A binder for this site on the helix-turn-helix domain-containing protein from Priestia has a mixed chemical problem to solve. Greasy methionine, leucine and tyrosine side chains lie beside polar amides and exposed backbone, so it must cover the former without leaving the latter short of hydrogen-bond partners.

Target sequence: MPRPSNKRSKLGRFLEKHGYNRKQLGDMANLNRSTVTRLYNDSSYMPSGSTISKVMKALRKLDPSLKAEDFFDV

Starting design, an 83-residue minibinder: HDFSRLSPAERRRIFRMAREMVLFVLGLVRQNPKAPPRFLRRADRIERELRRLPETSSPDLALALSRRAKALNSEANRAAERQ

Co-folded model of the target and the binder:
């Protein structure tokens, strides 16, 4: 594995830890590729409330106890 | 987890939630075009085991299948990366 930037997001680290890939997030949350890439790799990216909602709806299908605060500075 | 203290309706609700989780994760495996065919066969096996469980089964059984489905997806993604 190449040396990752220290900008990998909390969401990106969570998904990697649990074995989910970027395409799976995009498909689950109905998000385009560029948005998914930013969500993974840009810890300073502040997504819209709509994007956060789509992500959290998808993640809760995997674990209903997850909260937006686990991944986003809200 | 001790589900014996819950009502039959609540146990059934938890079972259905776990079943939906299994099917959702198996869908992720099946949608992965780079996963070797053996992972599709393993996904089919997990789904067959799930379908044998009536909704009155212990939720623990469906939750165990969900853990197997999640492990399968992780393995399939790792195998796909090697291609």
């Amino acid at each position: 594995m190449p040396r990752p930037s220290n900008k990998r997001s909390k969401l990106g680290r969570f998904l990697e830890k649990h074995g989910y890939n970027r395409k799976q997030l995009g498909d689950m949350a109905n998000l385009n590729r560029s948005t998914v890439t930013r969500l993974y790799n840009d810890s300073s990216y502040m997504p819209s409330g709509s994007t956060i909602s789509k992500v959290m709806k998808a993640l809760r299908k995997l674990d209903p106890s997850l909260k937006a605060e686990d991944f986003f500075d809200v | 987890h001790d589900f014996s203290r819950l009502s039959p309706a609540e146990r059934r609700r938890i079972f259905r939630m776990a079943r939906e989780m299994v099917l959702f994760v198996l869908g992720l495996v099946r949608q992965n075009p780079k996963a070797p065919p053996r992972f599709l066969r393993r996904a089919d096996r997990i789904e067959r085991e799930l379908r044998r469980l009536p909704e009155t089964s212990s939720p623990d059984l469906a939750l165990a299948l969900s853990r197997r489905a999640k492990a399968l997806n992780s393995e399939a993604n790792r195998a796909a990366e090697r291609q």

All structures and binding effects described here were computed, not measured. Each round mutated the working design, meaning the top-ranked binder up to that point.

In the starting model, binder helix 1 supplied the packing: M17 lay against target P64, M21 against target L62, F24 against target M28, K61 and L62, and L28 against target Y20, Q24 and M28. Helix 3 supplied hydrogen bonds, from K70 to the target's L62 backbone, from N73 to its Q24, and from N77 to its N21, Q24 and G19 backbone.

## Round 1: K70→I

The helix 3 mutation K70→I scored far below the starting design. Lysine had hydrogen-bonded to the backbone of target L62, which isoleucine's hydrocarbon side chain cannot do. The variant had no reliable binding mode, plausibly because that bond was gone.

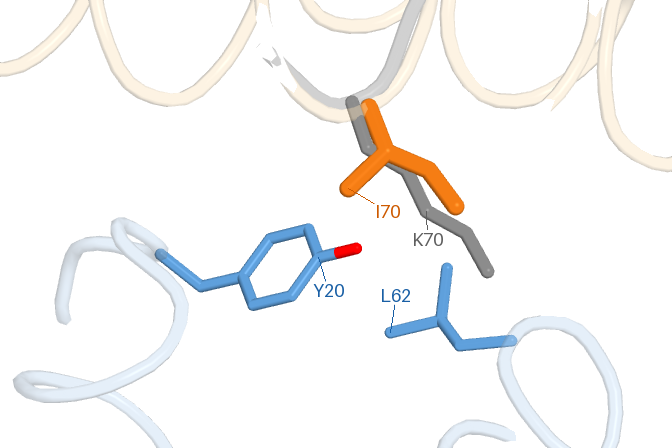
K70→I overlaid on the earlier pose, with the old side chain in gray, the new one in orange, and target Y20 and L62 in blue. Each close-up shows one of several predicted models, with close polar atoms joined by dashes; the text counts only contacts that most of the models share.

## Round 2: F24→H

With F24→H in helix 1, predicted affinity fell sharply. Phenylalanine had rested against target M28, K61 and L62, whereas the histidine variant could not be placed with confidence. A polar ring may be poorly satisfied among these largely aliphatic side chains.

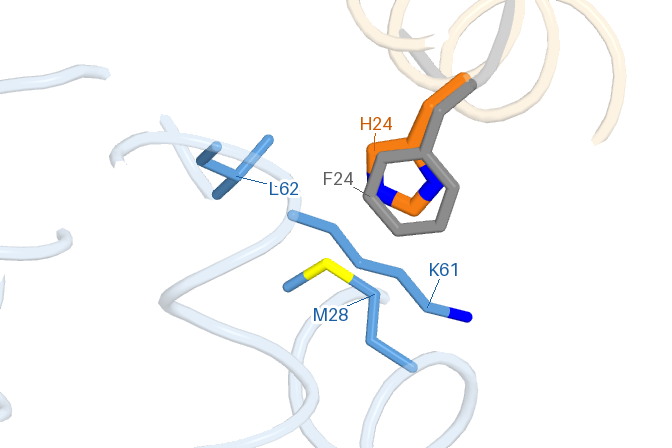
F24→H superimposed on the earlier pose, beside target M28, K61 and L62.

## Round 3: F24→D

F24→D, at the same position, ranked far lower than the start. No dependable complex emerged to replace the phenylalanine's packing. Despite the nearby target K61, stripping water from a carboxylate next to target M28 and L62 was probably too costly.

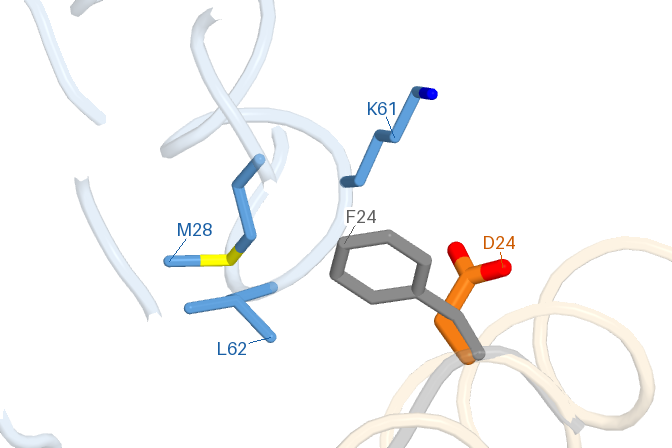
F24→D set onto the earlier pose, with target M28, K61 and L62.

## Round 4: V29→I

V29→I, in helix 1, underperformed heavily in silico. Valine had made no consistent contact with the target, yet an extra methylene left the binding mode unresolved. The contacts do not explain this result.

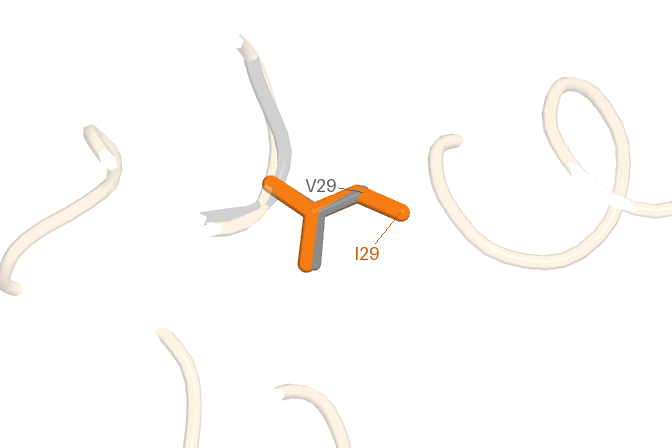
V29→I overlaid on the earlier pose, with no target residue near enough to show.

## Round 5: N73→H

Computed binding went down steeply with N73→H in helix 3. Asparagine had hydrogen-bonded to target Q24, and the variant gave no trustworthy pose. Histidine can also form hydrogen bonds, but its larger ring presumably offered the wrong geometry.

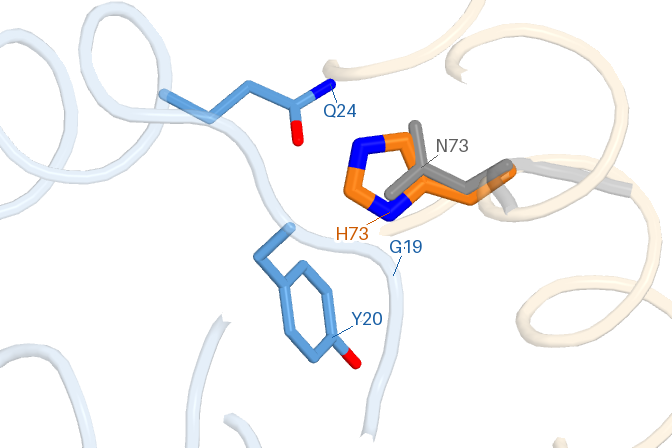
N73→H placed on the earlier pose, near target G19, Y20 and Q24.

## Round 6: S74→A

S74→A, in helix 3, outperformed the start in silico and became the working design. Serine and alanine both only grazed target H18 and G19, so no new contact accounted for the gain. Alanine favors helices more than serine does, and it may have steadied the segment carrying binder N73 and N77.

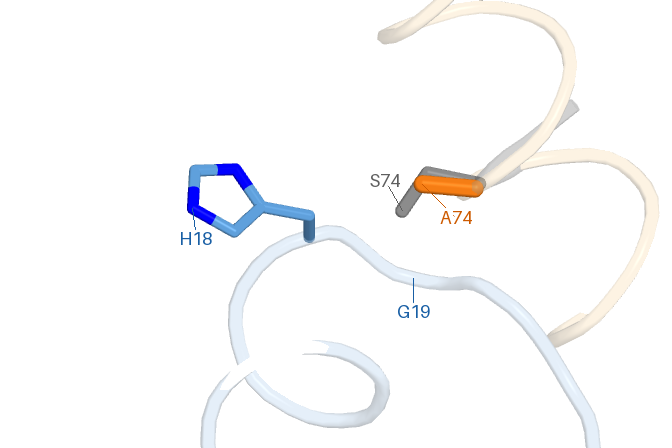
S74→A next to target H18 and G19.

## Round 7: A62→P

Predicted affinity rose with A62→P in binder helix 3, and the mutation was carried forward alongside S74→A. Neither residue touched the target consistently, which suggests an indirect effect. Proline restricts the backbone and is often tolerated near the start of a helix, so it may have helped organize the fold.

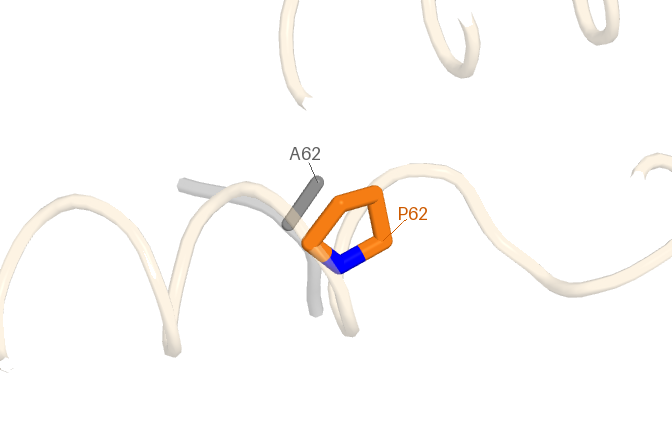
A62→P in the binder, with no target residue within drawing range.

## Round 8: N73→H

N73→H, now tested with A74 and P62 present, scored far below the working design. As before, replacing the hydrogen-bond partner of target Q24 left no credible pose. The new background did not make histidine acceptable.

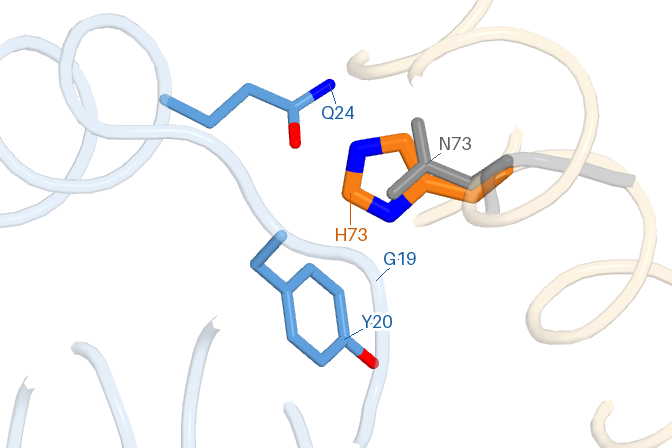
N73→H superimposed on the working design's pose, with target G19, Y20 and Q24.

## Round 9: K70→V

K70→V ranked much lower than the working design. Valine's side chain could not reproduce lysine's bond to the target L62 backbone, and the binder's placement became uncertain. Together with the isoleucine result, this suggested that the position needs reach and a hydrogen-bond donor.

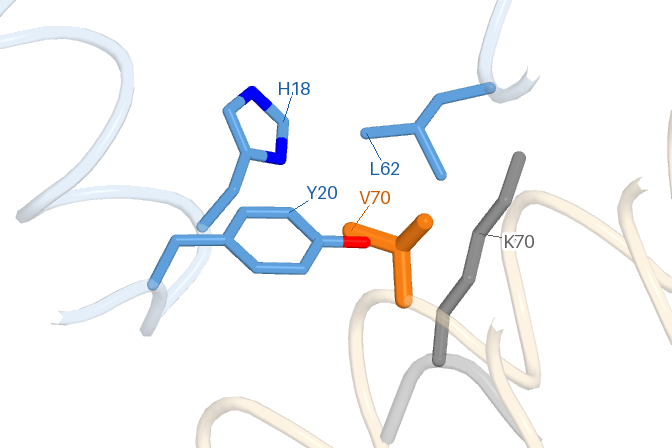
K70→V shown with target H18, Y20 and L62.

## Round 10: N73→V

After N73→V, predicted affinity fell a long way. Valine is close to asparagine in size but has no polar group to offer target Q24, and no convincing complex was modelled. Compactness alone was apparently insufficient.

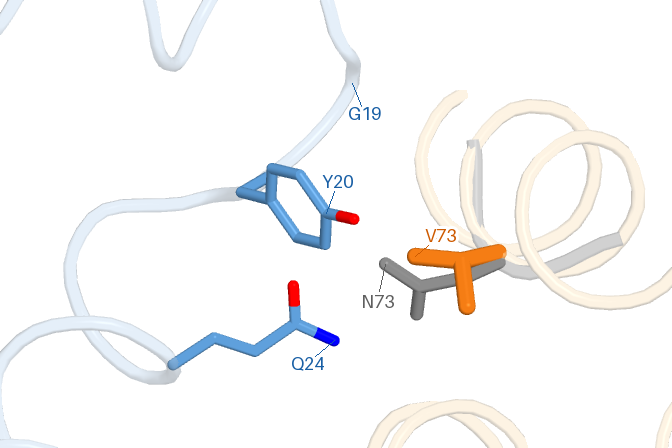
N73→V laid over the earlier pose, beside target G19, Y20 and Q24.

## Round 11: N73→S

N73→S underperformed the working design in silico by a wide margin. The amide that had bonded to target Q24 became a shorter hydroxyl side chain, and the pose was again unreliable. Histidine, valine and serine together implied that both the length and the bonding pattern of asparagine mattered.

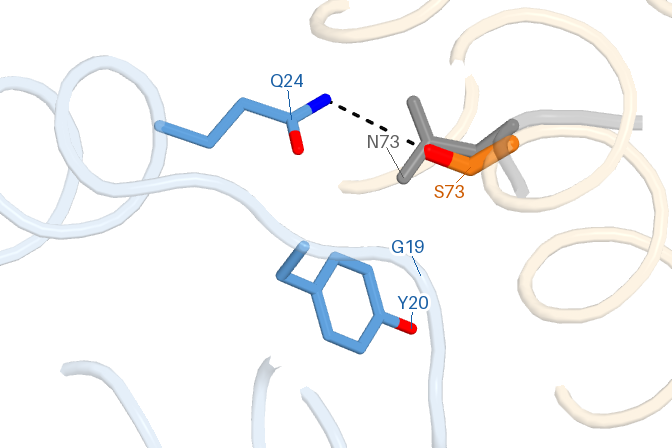
N73→S in the vicinity of target G19, Y20 and Q24.

## Round 12: F24→T

F24→T scored above the working design and was kept, joining S74→A and A62→P. Where phenylalanine had packed against target M28, K61 and L62, threonine only brushed them, so the contacts alone do not explain the gain.

One reading is that a small, neutral residue suits this spot, avoiding both the bulk of a ring and the charge of aspartate. However, histidine and aspartate were tested before A74 and P62 were present, so the comparison is imperfect.

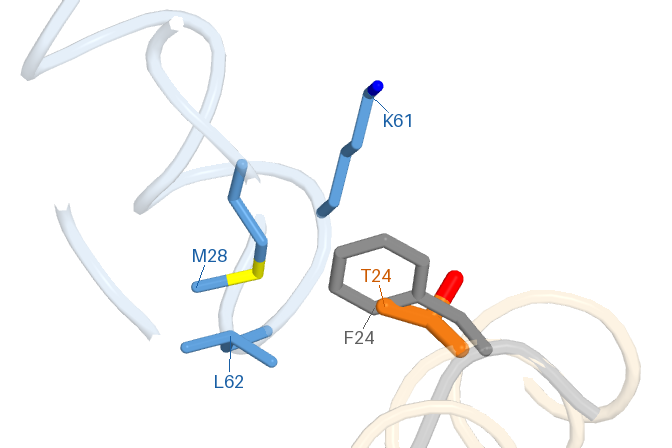
F24→T facing target M28, K61 and L62.

## Round 13: L28→Q

With L28→Q in helix 1, computed binding went down sharply. Leucine had nestled against target Y20, Q24 and M28. Glutamine instead hydrogen-bonded to the backbone of target K17, with the binder in a different pose, and that bond seemingly could not make up for the lost nonpolar packing.

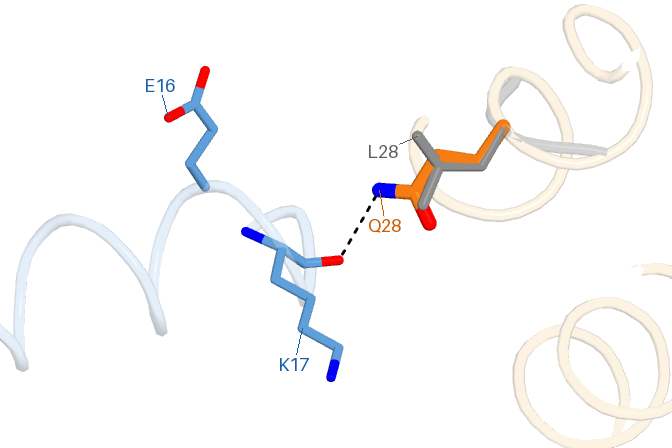
L28→Q with the old binder overlaid on the new pose, near target E16 and K17.

## Round 14: N32→Y

The loop mutation N32→Y ranked lower than the working design. Asparagine had made glancing contact with target N21, while tyrosine found no lasting partner. The cost may reflect that small lost contact, or a loop shape better suited to asparagine.

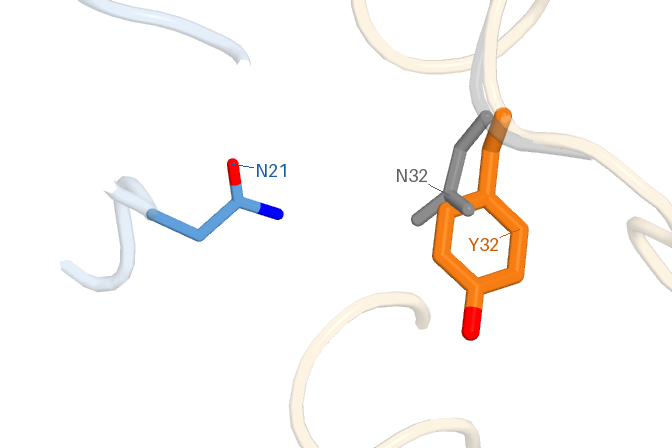
N32→Y alongside target N21.

## Round 15: L28→I

L28→I scored well below the working design, a large drop. Leucine's fit against target Y20, Q24 and M28 gave way to an ill-defined binding mode. Isoleucine has the same size and similar greasiness but branches closer to the backbone, so shape probably mattered.

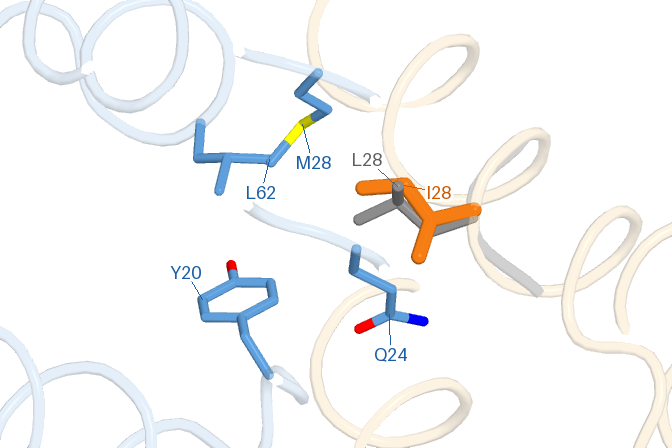
L28→I set onto the earlier pose, among target Y20, Q24, M28 and L62.

## Round 16: L28→N

Predicted affinity fell steeply with L28→N. No dependable pose replaced the leucine's packing on the target. Asparagine roughly shares leucine's branching but is polar, which suggests that the patch also wants a hydrocarbon surface.

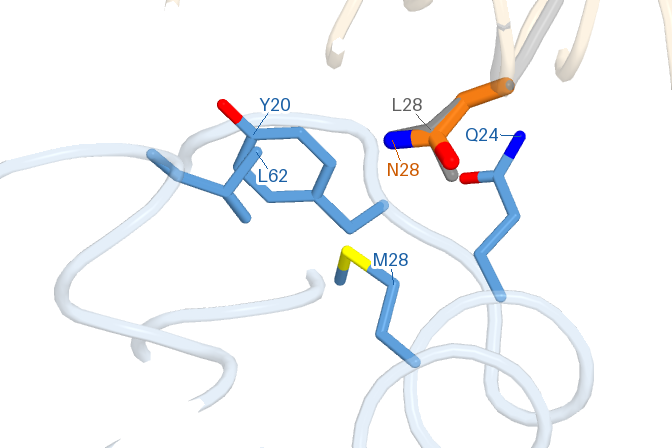
L28→N overlaid on the earlier pose, with target Y20, Q24, M28 and L62.

## Round 17: L28→F

L28→F ranked far lower than the working design. The ring still packed against target Y20, Q24 and M28 and also reached target L62, but binder M21 lost its contact with target P64. The extra bulk may have shifted helix 1, so a wider local footprint did not mean a better overall fit.

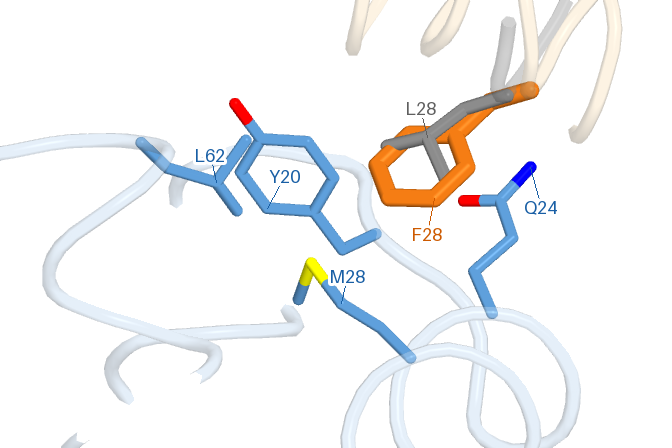
L28→F amid target Y20, Q24, M28 and L62.

## Round 18: V25→Y

V25→Y, in helix 1, underperformed the working design in silico. Valine had only skimmed target L62, whereas tyrosine packed against target Y20 and L62 and hydrogen-bonded to Y20 and the L62 backbone. Binder T24 also settled onto target L62.

Meanwhile, binder L28 lost its packing against target Y20, and binder K70 left the target L62 backbone to bond with and lie against target H18. Tyrosine appears to have displaced interactions worth more than those it added.

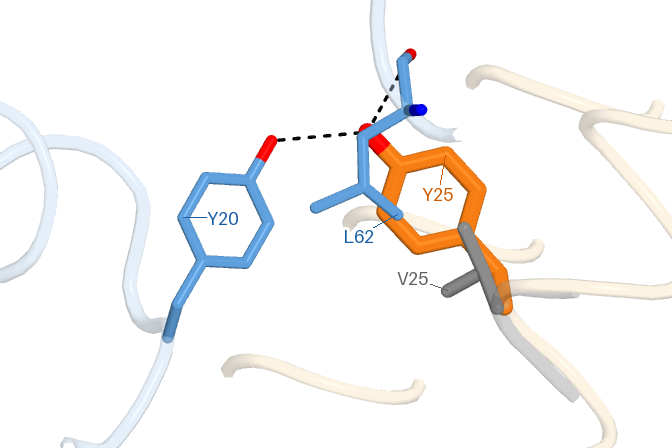
V25→Y beside target Y20 and L62.

## What this target wants

The best design overall carried S74→A, A62→P and F24→T. It ranked far higher than the start, and its interface was predicted with confidence.

Final sequence: HDFSRLSPAERRRIFRMAREMVLTVLGLVRQNPKAPPRFLRRADRIERELRRLPETSSPDLPLALSRRAKALNAEANRAAERQ

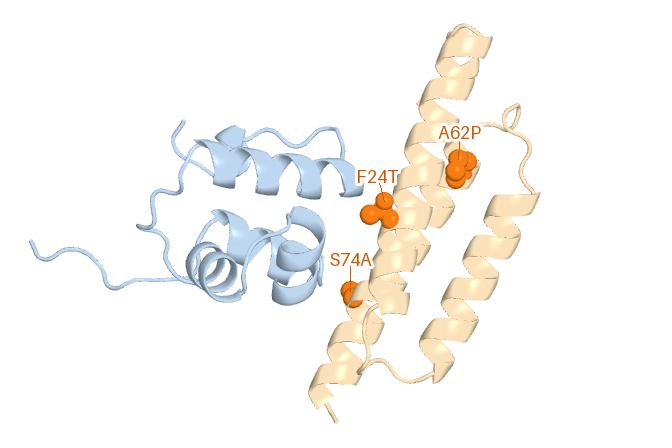
The whole final complex, with the target in pale blue, the binder in pale orange, and the side chains changed from the start as orange spheres.

The predictions favor a closely fitted nonpolar contact supported by hydrogen bonds. On helix 1, that means leucine at binder position 28, against target Y20, Q24 and M28. On helix 3, it means a long donor, K70, for the target L62 backbone and a short amide, N73, for target Q24. In the final model, binder M17 and M21 also packed against target P64, and binder N77 bonded to target N21, Q24 and the G19 backbone, although these positions were never varied.

Around that core, the predictions favor a small, neutral threonine at binder position 24, alanine at 74 and proline at 62, none of which added a target contact of its own. They disfavor polar, bulkier or differently branched residues at 28, branched hydrocarbons at 70, loss of the amide at 73, and histidine or aspartate at 24. Isoleucine at 29 and tyrosine at 25 or 32 also lowered predicted affinity. In these models, extra contacts did not pay when they came at the expense of existing ones.